User: The target is the bacterial ribonuclease VapC: MIAERILIDASVWIEYFRNQSQNIVDFVMEIARNSEICVPRVVLAELMQGAKSEKELSAIAEFMDAFTIIDQTDHTWVKAGRLSHALRKKGKNVHLTDCYIAVIAQENSCAVLTLDEHFKDIRHHTRLDLVDIDR

The starting nanobody, numbered sequentially, is: EVQLVESGGGLVQPGGSLTLSCAASGFTSRILMDAWYRQAPGKKRELVAGIFRSGFALYMDSVKGRFTISRDNAKNSVYLQMNSLRAEDTAVYYCARYEKRAGSPRAPVHWGQGTLVTVSS

Predicted structure:
Amino acid sequence: MIAERILIDASVWIEYFRNQSQNIVDFVMEIARNSEICVPRVVLAELMQGAKSEKELSAIAEFMDAFTIIDQTDHTWVKAGRLSHALRKKGKNVHLTDCYIAVIAQENSCAVLTLDEHFKDIRHHTRLDLVDIDR
Amino acid sequence: EVQLVESGGGLVQPGGSLTLSCAASGFTSRILMDAWYRQAPGKKRELVAGIFRSGFALYMDSVKGRFTISRDNAKNSVYLQMNSLRAEDTAVYYCARYEKRAGSPRAPVHWGQGTLVTVSS
Repeated sequence: MIAERILIDASVWIEYFRNQSQNIVDFVMEIARNSEICVPRVVLAELMQGAKSEKELSAIAEFMDAFTIIDQTDHTWVKAGRLSHALRKKGKNVHLTDCYIAVIAQENSCAVLTLDEHFKDIRHHTRLDLVDIDR
Repeated sequence: EVQLVESGGGLVQPGGSLTLSCAASGFTSRILMDAWYRQAPGKKRELVAGIFRSGFALYMDSVKGRFTISRDNAKNSVYLQMNSLRAEDTAVYYCARYEKRAGSPRAPVHWGQGTLVTVSS
């Protein structure tokens, strides 16, 4: 059972557009068929920053336009900072951006699809929903 | 309501070439991705190539450099040029269209009936 709303983070999108791993492409398109794909502006920015060509930039922009852009609240970054601090006190060095993704996902009722293992540390600390990739 | 009809399959020798065509008809509000899938006997259906509305294309590793996907928007058609064909390319090839509908959170997929490609000496 795939969640109703799914935030796909940059690690998955990079694999989708750049390496074109067949199982990732198939899974993303299955999600597009069954769920609402949500894109935070920080993820869009990360993808634009990393693009290797104008053709790739155009594909990213056009493809993301088909999905739901989600926005933060006035408190999203403060919550991300507090989460990062709490994790660090437990010996988990999780990047601030990953904490932001977790917070904005929870604020928007999204499960997170990611290839970054650090989200498992966040899940152990919070009630973050993760989507398992069947590799 | 969208209908996809593949053509161009057939028997070809290793090293040969084929062009597959997929003609789309019916209403489509917005194309997210058109794709070619294939299914060999006893295997699961797998993505071969995909093309976005922008023209950006994706390929499975084993066909990169040999296959080219393209789309003609005026004819509402999608093509797969297959060169340097190998025995392992033998499969039924299916055209697929992922459509994004206004007001819907999801992108349903439409499938063609398939066209058989056999690569054999």

Reply: All structures and binding changes here are computed predictions, unconfirmed by measurement.

User: Is binding preserved after swapping the binder's leucine 32 to lysine and arginine 106 to tyrosine?

Reply: No, predicted binding is greatly reduced. Leu32 originally rests against the target's Phe63 and Phe67, while Arg106 forms a salt bridge with target Glu4 and a hydrogen bond to the Asn34 backbone. The variant cannot be placed reliably. A charge among aromatic rings or the loss of arginine's bonds could be responsible.

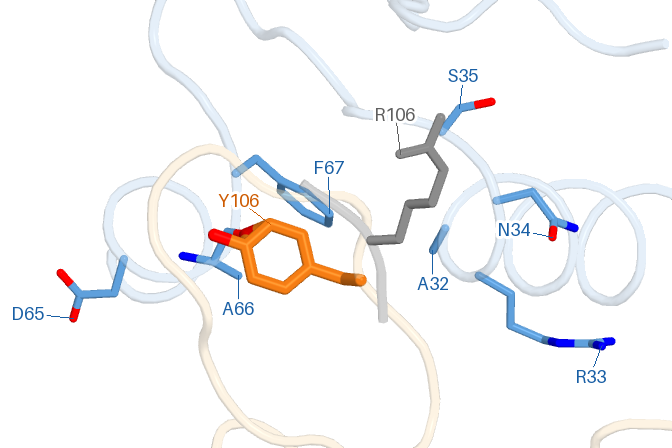
Arginine 106 (gray) to tyrosine (orange), near target Arg33, Asn34 and Ser35 (blue). Throughout, dashed lines are the polar contacts of just the one model drawn; the text goes by what most predictions agree on, which may be fewer bonds.

User: How does binding shift, if at all, with tyrosine 98 to valine?

Reply: It is predicted to shift downward. This CDR3 tyrosine lies against target Met29. Valine may be too short to reach it, though the variant's placement is uncertain.

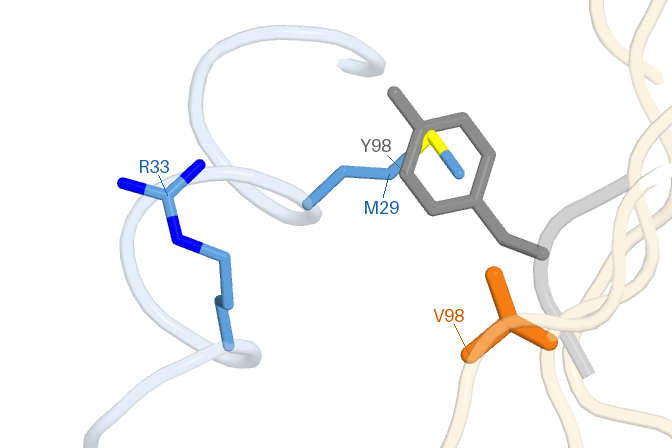
Tyrosine 98 to valine, beside target Met29 and Arg33.

User: Would the binder bind better or worse after leucine 58 to isoleucine?

Reply: Better, by prediction, so this becomes the working design. The CDR2 side chain keeps target Gln20 but loses Tyr16, while binder Ser54 gains contact with target Ala59. That exchange does not clearly explain the improvement.

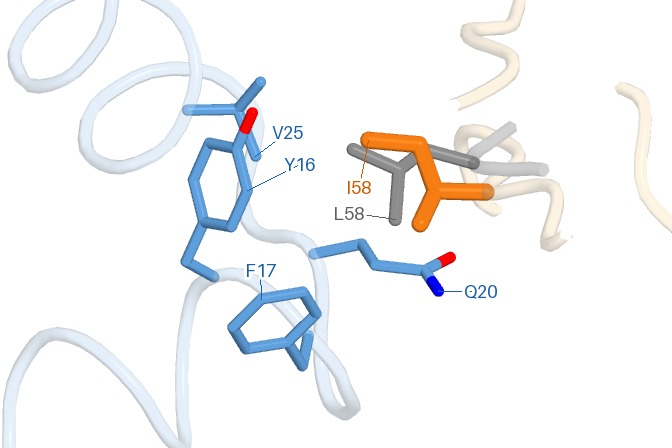
Leucine 58 to isoleucine, near target Tyr16 and Gln20.

User: Do leucine 32 to isoleucine and phenylalanine 52 to tyrosine bring stronger binding than the working design's?

Reply: No, modelled binding weakens sharply. In CDR1, residue 32 keeps target Phe63 but trades Phe67 for Ala66. In CDR2, Tyr52 retains the target's Tyr16, Phe17 and Phe63 and adds a hydrogen bond to Tyr16. Burying a hydroxyl may cost more than that bond returns, but neither swap is isolated here.

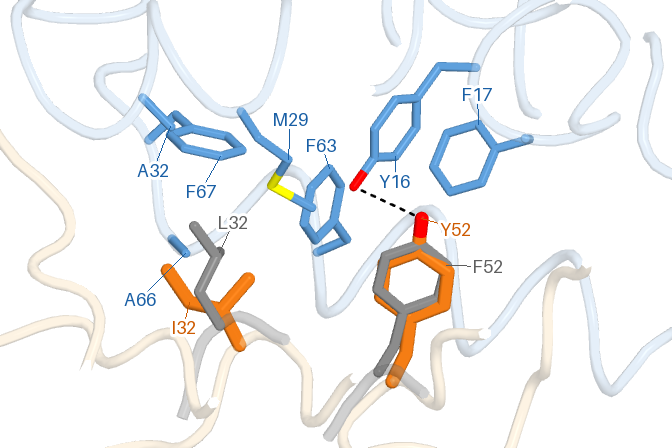
Phenylalanine 52 to tyrosine and leucine 32 to isoleucine, around target Tyr16, Phe63 and Ala66.

User: Would proline 105 to arginine make the binder better?

Reply: Probably not; it looks far worse in the prediction. Pro105 touches target Glu36, which might seem to invite a positive charge, yet no dependable arrangement emerges with arginine. Proline's rigidity may help shape CDR3.

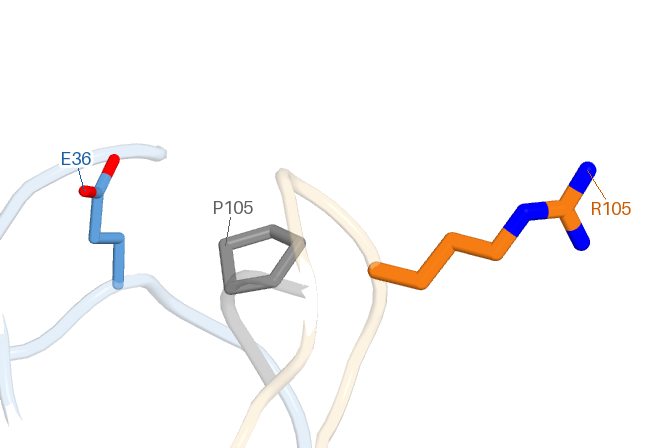
Proline 105 to arginine, overlaid on the earlier pose beside target Glu36.

User: Is binding preserved with isoleucine 58 to leucine and alanine 107 to leucine?

Reply: Preserved and greatly improved, the prediction says, and both swaps carry forward. Leu58 regains target Tyr16. In CDR3, Leu107 keeps alanine's packing and backbone hydrogen bond with target Ala32 and also reaches Phe67, which binder Leu32 gives up. Only residue 107 now differs from the start, suggesting that its larger hydrophobic side chain fills space alanine leaves empty.

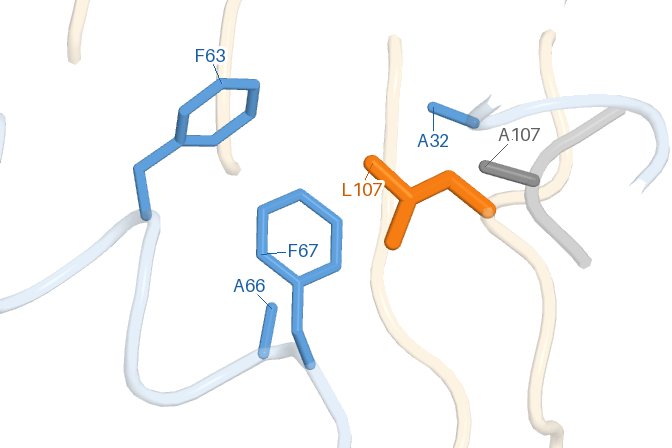
Alanine 107 to leucine, near target Ala32 and Phe67.

User: How does binding shift with leucine 32 to isoleucine and phenylalanine 56 to serine?

Reply: The computed shift is downward. Residue 32 trades target Glu62 for Phe63. In CDR2, Phe56 covers the target's Phe17, Lys55, Glu56 and Ala59, whereas serine only grazes Ala59. Losing the ring is a plausible cost, though this pair alone cannot establish that.

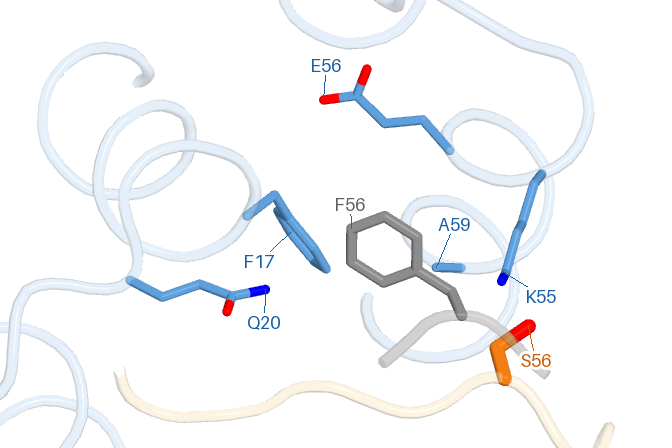
Phenylalanine 56 to serine, near target Phe17, Lys55, Glu56 and Ala59.

User: Is binding better or worse after methionine 33 to aspartate and leucine 107 to phenylalanine?

Reply: Much worse, as modelled. Met33 in CDR1 leans on target Met29, but aspartate finds no lasting partner. Phe107 keeps its backbone bond to target Ala32 while its packing moves from Ala32 to Ala66. The binder shifts, and its Arg30 loses a salt bridge with target Asp65. Misplaced charge, excess bulk or both could be responsible.

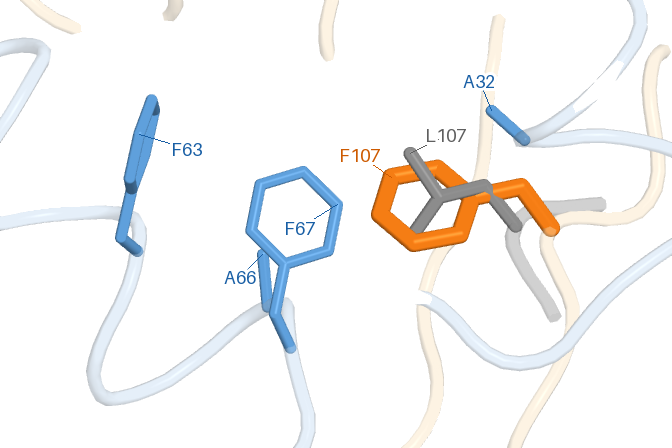
Leucine 107 to phenylalanine, among target Ala32, Ala66 and Phe67.

User: Does leucine 32 to isoleucine alone bring stronger binding than the working design's?

Reply: Yes, stronger binding is predicted, and the swap joins the working design. Ile32 keeps target Ala66 and exchanges Glu62 for Phe63, plausibly a better partner for a hydrophobic side chain. Binder Leu47 also gains target Val25. This points to serine 56 as the liability in the earlier pair.

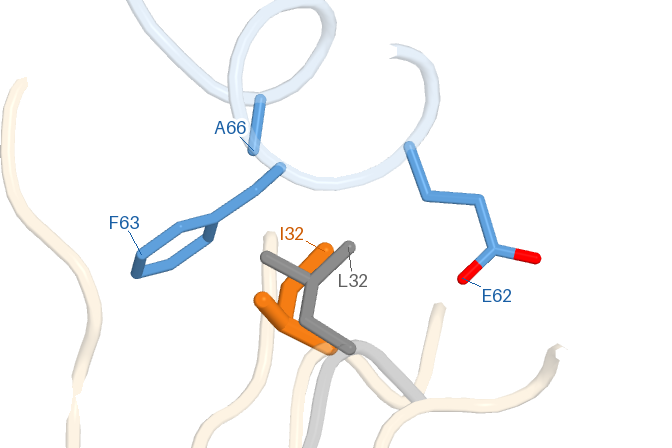
Leucine 32 to isoleucine, beside target Glu62, Phe63 and Ala66.

User: Would arginine 106 to asparagine improve the binder?

Reply: Probably not; the prediction looks far worse. Arginine stretches along the target's Arg33, Asn34 and Ser35 and hydrogen-bonds to the Asn34 backbone. Asparagine touches and bonds only with Arg33, so reach seems to matter.

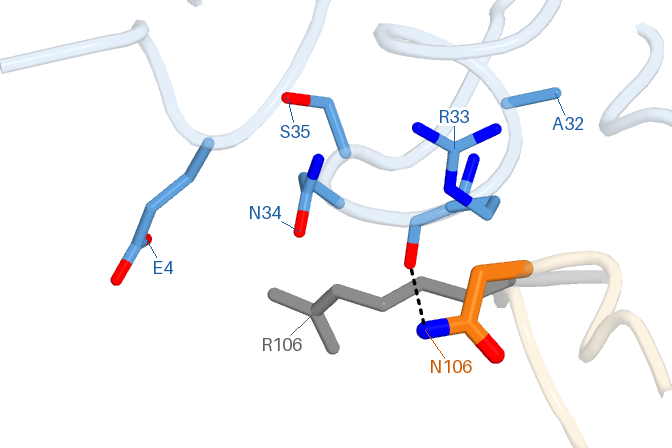
Arginine 106 to asparagine, near target Arg33, Asn34 and Ser35.

User: Is binding preserved with serine 54 to glutamate?

Reply: Yes, essentially preserved in the prediction, though the working design keeps serine. This CDR2 serine touches target Ser58 and hydrogen-bonds to the Lys55 backbone. Glutamate instead sits near the like-charged target Glu62. These contacts do not explain why it is tolerated.

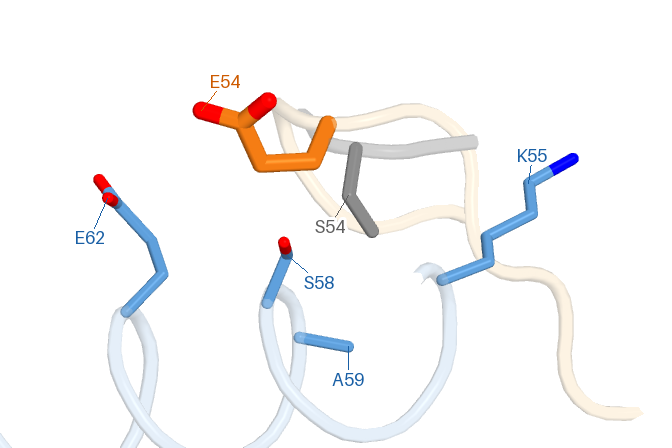
Serine 54 to glutamate, near target Lys55, Ser58 and Glu62.

User: Can you tell me how binding shifts with methionine 33 to leucine and phenylalanine 52 to tyrosine?

Reply: It is expected to shift downward. Leu33 still touches target Met29. Tyr52 gains a hydrogen bond to target Tyr16, but both it and binder Phe56 lose target Phe17. Both designs containing Tyr52 fare worse, which casts suspicion on the hydroxyl without isolating it.

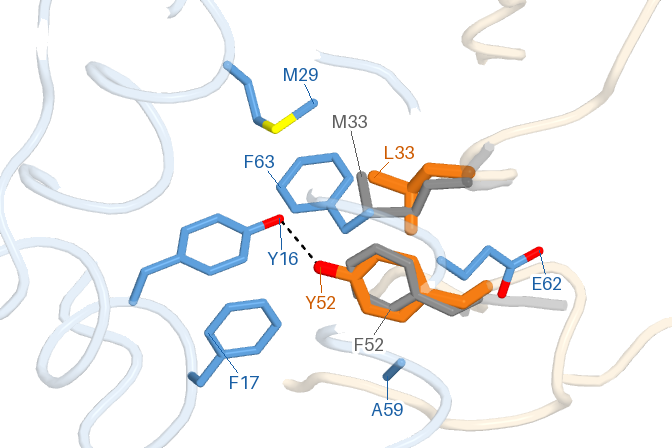
Phenylalanine 52 to tyrosine and methionine 33 to leucine, around target Tyr16, Phe17 and Met29.

User: Would it bind better or worse after phenylalanine 56 to alanine?

Reply: Worse, according to the prediction. Alanine retains target Lys55 but loses Phe17, Glu56 and Ala59. As with serine, a small side chain apparently cannot replace the ring's broad surface.

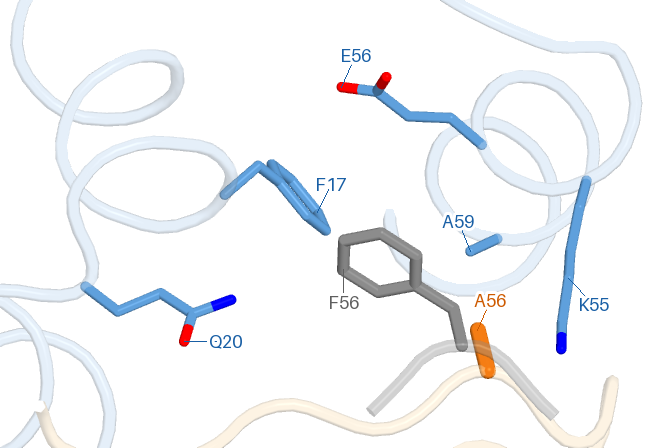
Phenylalanine 56 to alanine, near target Phe17, Lys55, Glu56 and Ala59.

User: Does glycine 55 to aspartate bring about stronger binding?

Reply: No; computed binding roughly matches the working design, which keeps glycine. Either residue at this CDR2 position only brushes target Lys55, so the added negative charge seems to gain little.

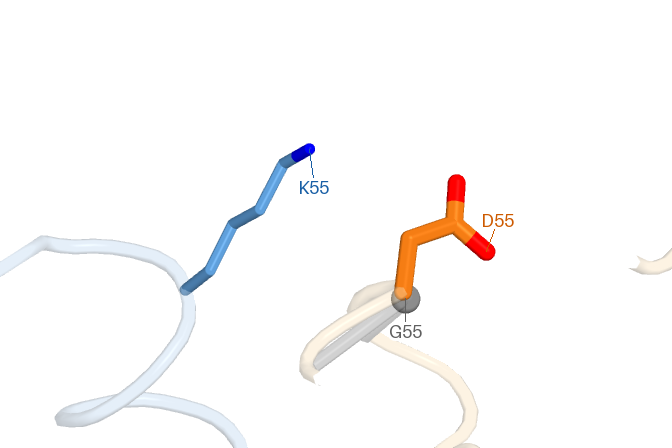
Glycine 55 to aspartate, beside target Lys55.

User: Would valine 109 to isoleucine make the binder better?

Reply: Probably not; it is predicted to be far worse. Both side chains meet target Arg33 from CDR3. In the binder's framework, however, Glu46 loses contact with target Gln22, and Leu47 loses a backbone hydrogen bond to target Asp26. The extra carbon may nudge the binder out of position.

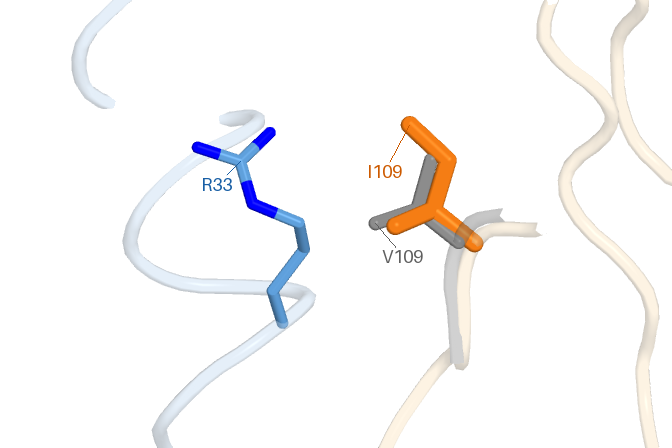
Valine 109 to isoleucine, beside target Arg33.

User: Is binding preserved with glycine 55 to isoleucine?

Reply: No, modelled binding is greatly reduced. Isoleucine makes fuller contact with target Lys55, but binder Phe52 loses target Phe17, and contacts around target Gln22 rearrange. Since aspartate is tolerated, the loop may need a backbone shape that is difficult for isoleucine, which branches close to the main chain.

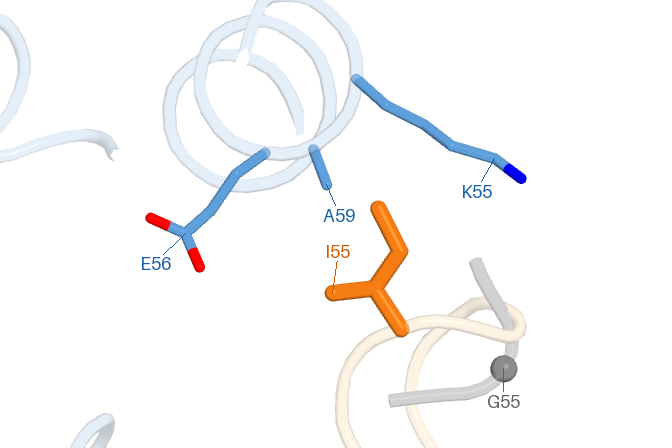
Glycine 55 to isoleucine near target Lys55, Glu56 and Ala59, with the earlier binder overlaid on the new pose.

User: How does binding shift, if at all, with leucine 107 to isoleucine?

Reply: It shifts steeply downward in the prediction. Both residues touch the target's Ala32 and Phe67 and make the same backbone hydrogen bond, so the contacts do not explain the drop. The position of the branch may affect the fit.

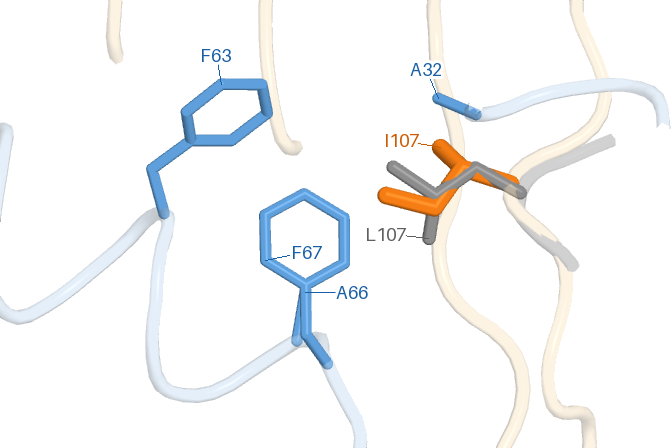
Leucine 107 to isoleucine, near target Ala32 and Phe67.

User: Which design is best overall?

Reply: The one carrying leucine 32 to isoleucine and alanine 107 to leucine. It has a confidently modelled interface and is predicted to bind far better than the start.

Its sequence is: EVQLVESGGGLVQPGGSLTLSCAASGFTSRIIMDAWYRQAPGKKRELVAGIFRSGFALYMDSVKGRFTISRDNAKNSVYLQMNSLRAEDTAVYYCARYEKRAGSPRLPVHWGQGTLVTVSS

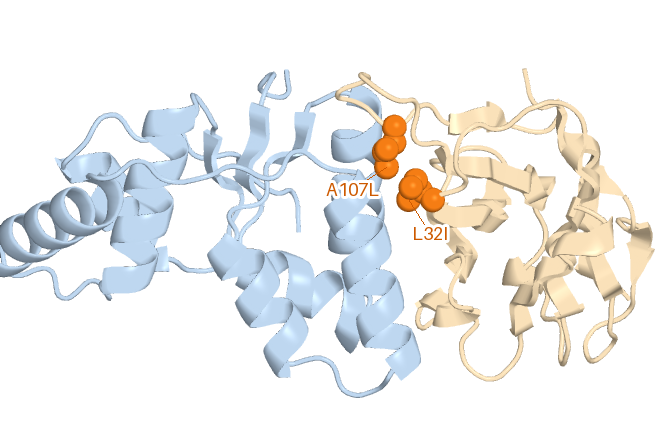
The final complex, with the target pale blue, the binder pale orange, and binder Ile32 and Leu107 as orange spheres.

User: What does this target want from a binder?

Reply: The predictions favor precisely shaped hydrophobic side chains against its helices: leucine at binder position 107 for target Ala32 and Phe67 and, alongside it, isoleucine at 32 for target Phe63 and Ala66. They also favor keeping the binder's rings at Phe56 and Tyr98, its rigid Pro105, long Arg106 and compact Val109. Binder Met33 and Phe52 look worth keeping, though that evidence comes only from paired swaps.

Acidic residues at binder positions 54 and 55 are tolerated without predicted benefit. The predictions argue against shrinking 56, 98 or 106, against isoleucine at 55, 107 or 109, and, less certainly, against charge at 32 or 33 and an aromatic ring at 107.